Engineer: The target is chloramphenicol acetyltransferase from Methanosarcinaceae.

Target sequence: MKTLRKLKKKVLKYFAKNLPCCSLRIFMYKNCGYKIGKHTYIAEGLTIAEKLEDTDNLRIGDRVAIGPNVTLLTSSDPNNSRIKPYVKIQRGRIVIEDDAWLGAGSIIMPEIRIGRGAVVGAGSVVTKNVDPYHIVAGVPAKTIKKVEMP

Starting binder sequence: SELVREIADILMSFLESFARSLERRGDAGNPAAGRLARRLRRFLRSAASMSPREQLRAFMAWAHRQRN

Computed backbone of the complex, before any changes:
């Protein structure tokens, strides 16, 4: 029963990543158990690196835009490497608040909150929470300016 | 193989659920969802007689044709 649930999640994630239809992609991700808000766009190539048994490990708000080939790591584990006892395993929920924009090829580390209306520049690696309406970029990502709204 | 059959079964069962979701949206006043549901039902009927491997290949082709 748990094995079938994991297989279903793997299958849905594979098709969601590789199919061109956004409404089907979103529906597949929702059926993996991810919380995804209304009017959110997710491009192709999204990688969710996770422990498959984890639930409620990814929450995406309303009107979020996720560019192609973004990576969301909710778990990072050295597996069979001999360094495993000597390093800290990173595992935790990612939260992407309403109106956030994740640029193409960006990487979000475990336990990160991307604040409302925040912008992550393409190719950036986010290692710390991003405050609302901040624009961050780089490896590691740093605030470079803020979204200016009237 | 057994794995290919399991994957195809998972996909076909999921697509049935998606079709029902689209039908509900169509009934609630979204005609585009209703049209997509009808196209999906047509696919599902044709896929019923296919082998698992054929189902997977046919679905990928079908999905690419639904691009707007």
């Amino acid at each position: 029963m748990k094995t079938l649930r994991k297989l279903k999640k793997k299958v849905l994630k594979y098709f969601a990543k590789n199919l061109p239809c956004c409404s089907l992609r979103i529906f597949m991700y929702k059926n993996c158990g991810y919380k995804i808000g209304k009017h959110t766009y997710i491009a192709e190539g999204l990688t969710i690196a996770e422990k498959l048994e984890d639930t409620d490990n990814l929450r995406i708000g309303d009107r979020v835009a996720i560019g192609p080939n973004v990576t969301l790591l909710t778990s990072s584990d050295p597996n069979n490497s001999r360094i495993k006892p000597y390093v800290k395993i990173q595992r935790g929920r990612i939260v992407i608040e309403d109106d956030a924009w994740l640029g193409a090829g960006s990487i979000i580390m475990p336990e990160i909150r991307i604040g409302r209306g925040a912008v992550v520049g393409a190719g950036s690696v986010v290692t710390k929470n991003v405050d609302p309406y901040h624009i961050v970029a780089g490896v590691p990502a740093k605030t470079i300016k803020k979204v200016e709204m009237p | 193989s057994e794995l290919v059959r399991e994957i195809a079964d998972i996909l076909m069962s999921f697509l049935e659920s998606f079709a029902r979701s689209l039908e509900r949206r169509g009934d609630a006043g979204n005609p585009a969802a209703g049209r997509l549901a009808r196209r999906l039902r047509r696919f599902l009927r044709s896929a019923a007689s296919m082998s698992p491997r054929e189902q997977l290949r046919a679905f990928m082709a079908w999905a690419h044709r639904q691009r707007n």

Analyst: All structures here are computed, and each effect comes from a model's rating of the predicted interface, not from measurement.

Engineer: In the binder's first helix, L11 rests against target F15. What does L11F do?

Analyst: Predicted affinity falls, and the model cannot place the binder reliably. An aromatic ring may be too bulky for the space leucine fills.

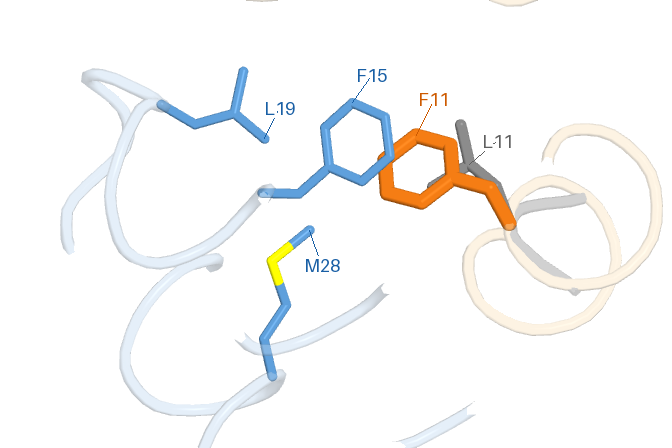
L11F near target F15, L19 and M28, with the old side chain gray, the new one orange and target residues blue. Only one of the repeated predictions is pictured each time, with dashes for its possible hydrogen bonds; the text follows the consensus of the predictions, so the two can differ.

Engineer: Binder S17, in the same helix, grazes target F27. What about S17N?

Analyst: Predicted affinity holds level. Asparagine makes no lasting contact, but serine probably had little to lose. The parent stays.

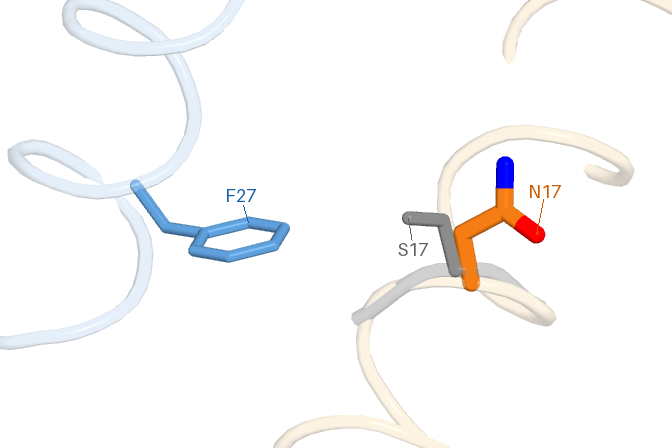
S17N beside target F27.

Engineer: L3N/F18I/R67Q replaces binder residues that touch target L7, L24 and F27, and P20, respectively.

Analyst: It is predicted to impair binding severely, with no dependable pose. Less hydrophobic coverage at 3 and 18 is a plausible cause, though the replacements cannot be separated.

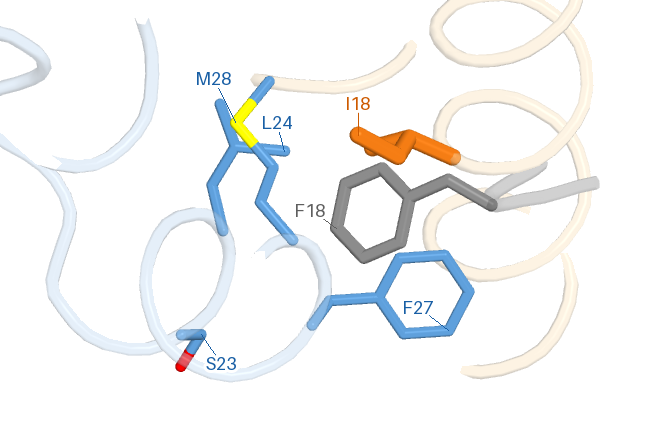
F18I with target S23, L24, F27 and M28.

Engineer: And I10E/L11D/S17F? Binder I10 lies against target L7, K8 and V11, while L11 meets F15 and S17 skims F27.

Analyst: Predicted affinity falls steeply, and the pose is uncertain. Two carboxylates facing a largely nonpolar surface would likely be costly to strip of water.

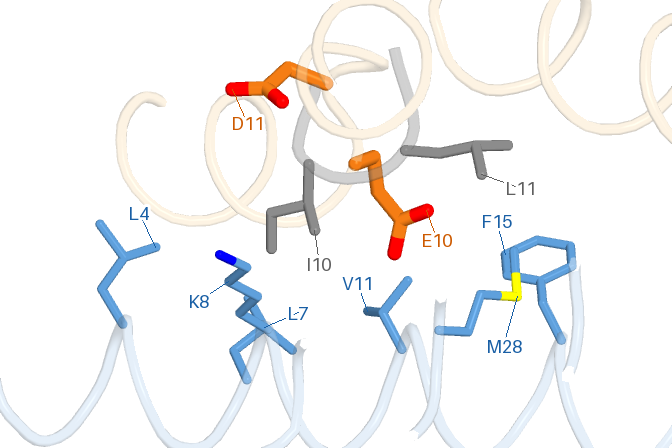
I10E/L11D overlaid on the parent's pose, near target L7, K8, V11 and F15.

Engineer: Binder F14, in the first helix, reaches target L12, L24, F27, M28 and N31. How does F14V fare?

Analyst: Predicted affinity rises sharply, and this design becomes the parent. Valine touches only target L12 and F27. Binder E6, L15 and S17 now engage target L7, L24 and F27, respectively, while binder S21 leaves F27. The smaller side chain may let the helix settle more snugly.

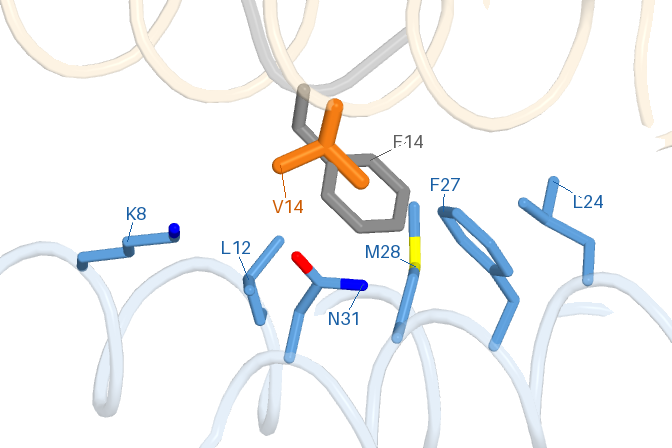
F14V among target L12, L24, F27, M28 and N31.

Engineer: What about L11M/F59V/R67Q? Binder L11 meets target F15, third-helix F59 covers F15, L19 and L24, and R67 touches P20.

Analyst: The combination is predicted to impair binding. M11 reaches target V11, F15 and M28, and Q67 keeps P20, but V59 has no stable contact. Losing the ring at 59 may outweigh methionine's reach.

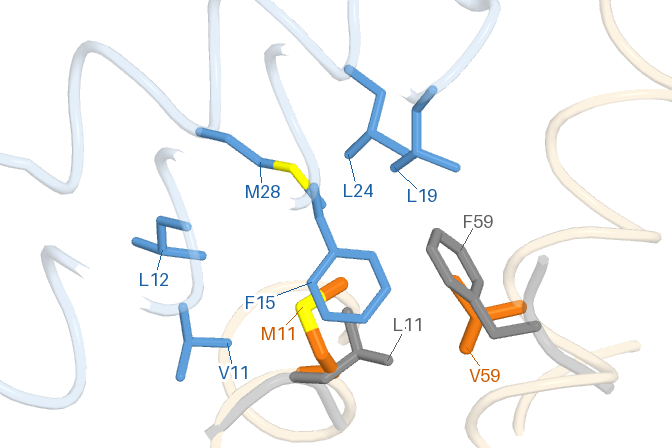
L11M/F59V near target V11, F15, L19, L24 and M28.

Engineer: Take I10M alone, where the binder's isoleucine contacts target L7, K8 and V11.

Analyst: Predicted affinity falls a long way. Methionine keeps target L7 and K8 but trades V11 for L4, and binder E6 loses target L7. Isoleucine's compact, branched shape probably fits better than a flexible chain.

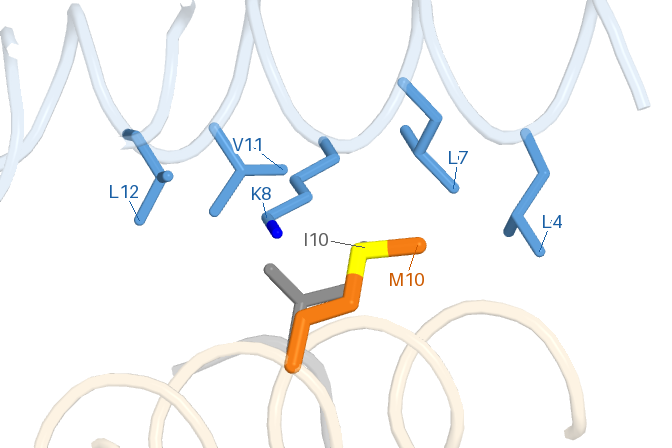
I10M with target L4, L7, K8 and V11.

Engineer: I10V/L11Y/A63M changes those binder contacts at 10 and 11, plus third-helix A63, which brushes target L19 and P20.

Analyst: It is predicted to impair binding greatly, and no trustworthy pose emerges. Tyrosine could crowd position 11, as phenylalanine seemed to, but the other replacements may share the blame.

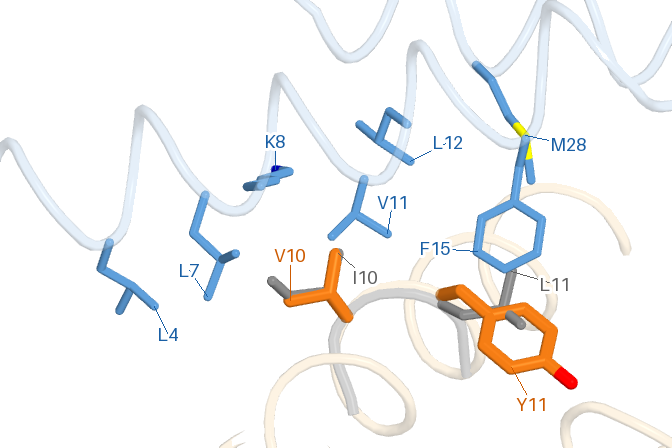
I10V/L11Y near target L7, K8, V11 and F15.

Engineer: R67, in the binder's tail, leans on target P20. Does R67F matter?

Analyst: Predicted affinity scarcely moves, so the parent stays. The ring touches target P20 and C21, while binder E6 loses target L7. Extra contact from a possibly mobile tail seems worth little.

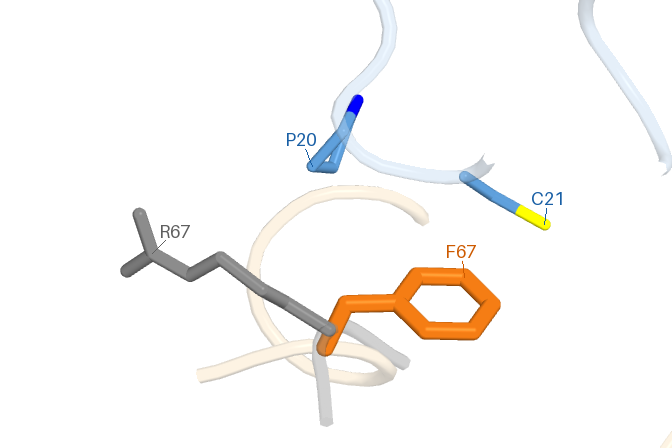
R67F beside target P20 and C21.

Engineer: In L3F/L15Q/L56F, the binder leucines being replaced touch target L7, L24 and F15, respectively.

Analyst: There is a large fall in predicted affinity. F3 keeps target L7 and F56 reaches Y14 as well as F15, but Q15 lets go of L24. That polar replacement, or crowding by the rings, could be responsible.

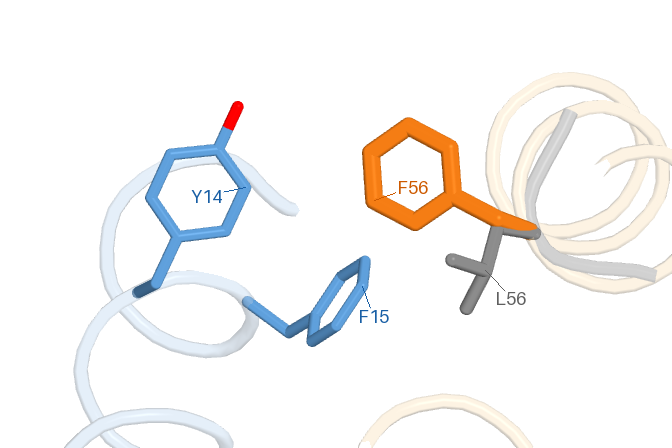
L56F with target Y14 and F15.

Engineer: Binder E6, early in the first helix, touches target L7. What if E6R reverses its charge?

Analyst: Predicted affinity is essentially unchanged, and the replacement is not kept. Arginine still meets target L7, though binder L3 loses it. The contact probably relies on the side chain's carbon stem rather than its charge.

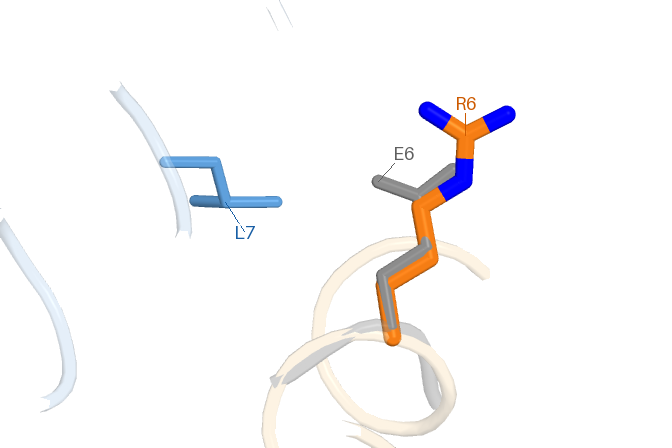
E6R beside target L7.

Engineer: Binder V14 sits against target L12 and F27. What happens with V14D?

Analyst: Predicted affinity falls heavily. Aspartate keeps both contacts and hydrogen-bonds to target N31, while binder L3 loses target L7. The bond likely cannot repay burying a charge between hydrophobic residues.

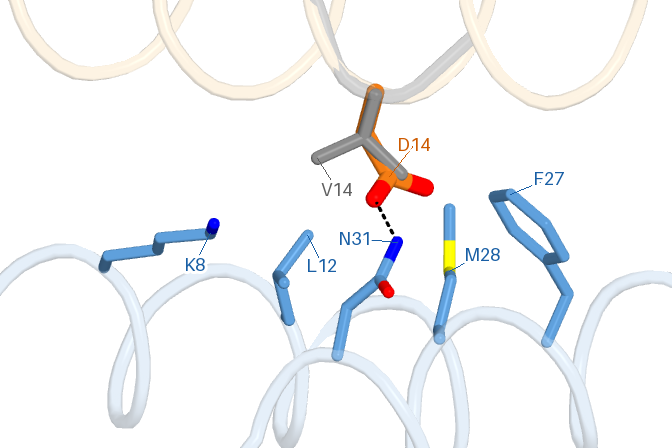
V14D among target L12, F27 and N31.

Engineer: And E6Q, at the binder glutamate touching target L7?

Analyst: Predicted affinity stays about level, leaving the parent in place. Glutamine keeps the contact, again suggesting that charge matters little here.

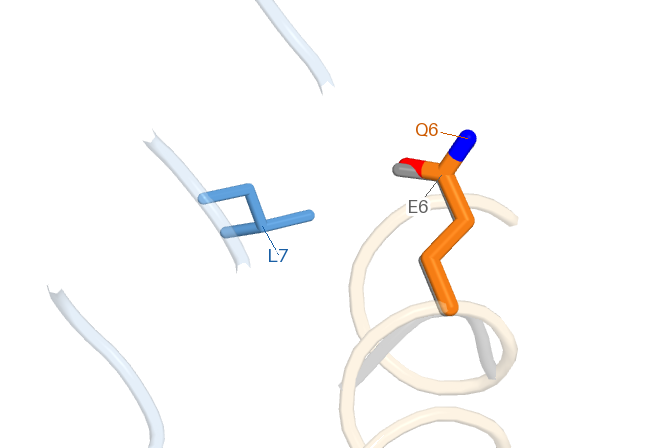
E6Q beside target L7.

Engineer: Consider L3E/V14Q/R67I. Binder L3 meets target L7, V14 meets L12 and F27, and R67 meets P20.

Analyst: This design is predicted to impair binding badly. E3 disengages, Q14 swaps target F27 for N31, and I67 only skims P20. Polar groups at two hydrophobic contacts are the likely trouble, consistent with V14D.

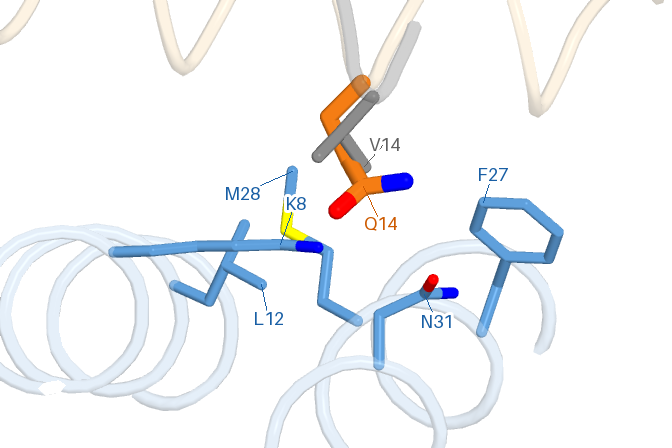
V14Q among target L12, F27 and N31.

Engineer: What of D9E/A63G/H64Q? Binder D9 has no lasting target contact. In the third helix, A63 grazes target L19 and P20, and H64 grazes P20.

Analyst: It is predicted to improve binding and becomes the parent. Q64 hydrogen-bonds to the backbone of target N18 and rests on L19, while E9 and G63 engage no more than their predecessors. Binder F59 gains target M28, though binder E6, I10 and L15 lose target L7, V11 and L24, respectively. The new bond is a plausible contributor, but no design isolates it.

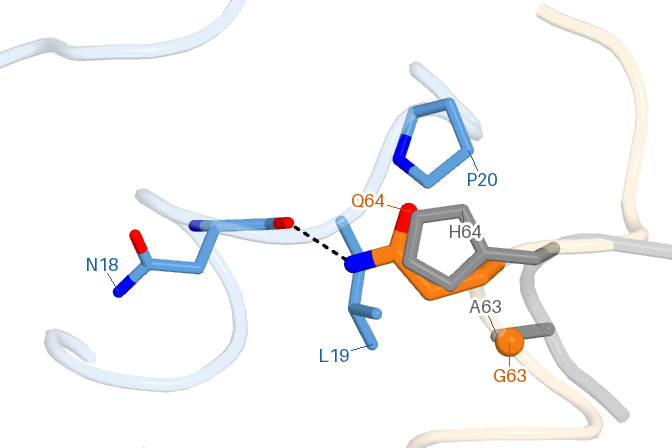
A63G/H64Q near target N18, L19 and P20.

Engineer: How about I7L/F18M/Q66E? Binder I7 contacts target L7 and V11, F18 covers S23, L24 and F27, and Q66 in the tail brushes P20 and C21.

Analyst: Predicted affinity falls drastically, without a credible pose. Losing the broad ring at 18 may matter, as may isoleucine's shape at 7.

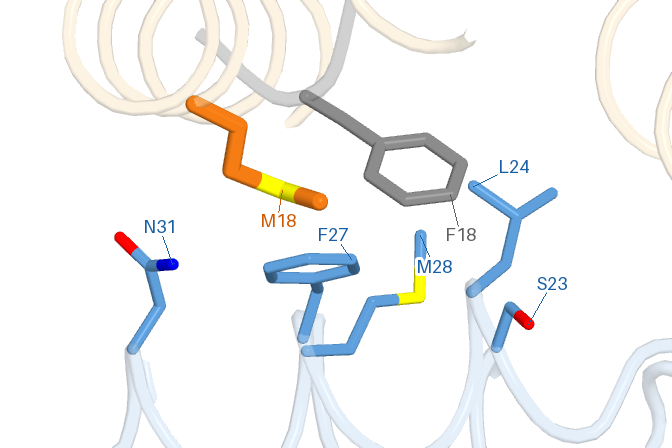
F18M with target S23, L24 and F27.

Engineer: L3A/L11V/F18L shrinks the binder residues touching target L7, F15 and the S23, L24 and F27 patch, respectively.

Analyst: Together they are predicted to impair binding substantially. Binder A3 loses target L7, V11 keeps F15, and L18 holds L24 and F27 but not S23. Binder Q64 also slips off target L19. The smaller side chains probably leave the interface underfilled.

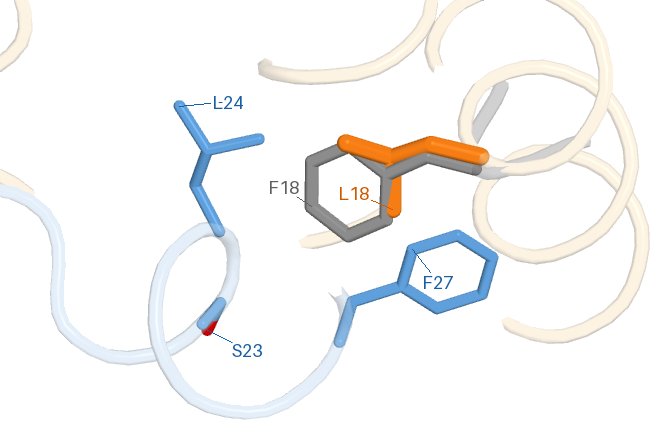
F18L with target S23, L24 and F27.

Engineer: Binder N30 lies in a loop with no regular target contact. What does N30D do?

Analyst: Predicted affinity is much the same, and the parent stays. Aspartate makes no sustained contact either, so its charge presumably faces solvent.

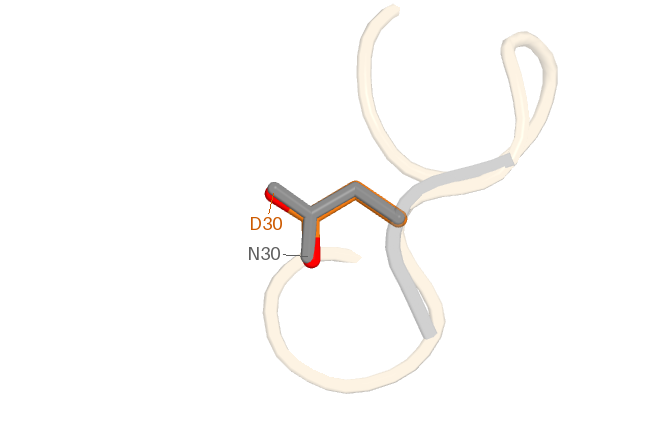
N30D, with no target residue close enough to draw.

Engineer: Which design is best overall?

Analyst: The one carrying D9E/F14V/A63G/H64Q. Its predicted affinity is far above the starting binder's, and its interface is modelled with confidence.

Final binder sequence: SELVREIAEILMSVLESFARSLERRGDAGNPAAGRLARRLRRFLRSAASMSPREQLRAFMAWGQRQRN

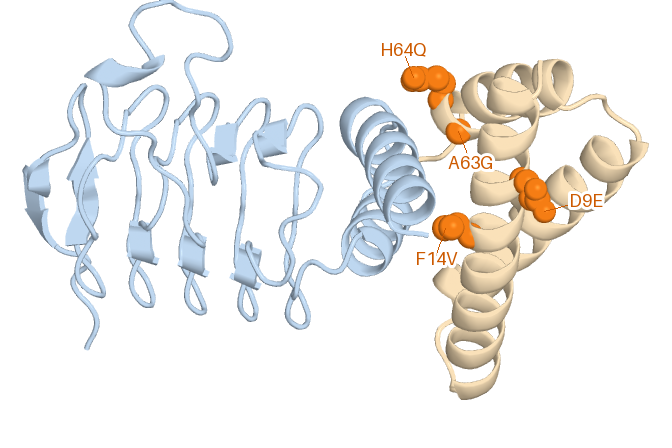
The final complex, with the target pale blue, the binder pale orange and side chains that differ from the start as orange spheres.

Engineer: What does this target want from a binder?

Analyst: The predictions favor closely fitted hydrophobic side chains. Along the binder's first helix, that means L3, I7 and I10 against the target stretch from L4 to V11, leucine at 11 against target F15, and a small nonpolar valine at 14 against target L12 and F27. Binder F18 covers target S23, L24 and F27, with S17 also touching F27.

In the binder's third helix, they favor F59 and M60 over target F15 and L19, with Q64 bonding to the target's N18 backbone. Support for positions 3, 7, 18, 59 and 64 comes only from combined replacements, and M60 is never varied.

They disfavor rings at binder 11 and 14, methionine at 10 and a charge at 14, and probably polar groups or smaller side chains elsewhere on the hydrophobic face. Binder positions 6, 17, 30 and 67 tolerate the single replacements tried, without predicted gain. Fit appears to count for more than the number of residues a side chain touches.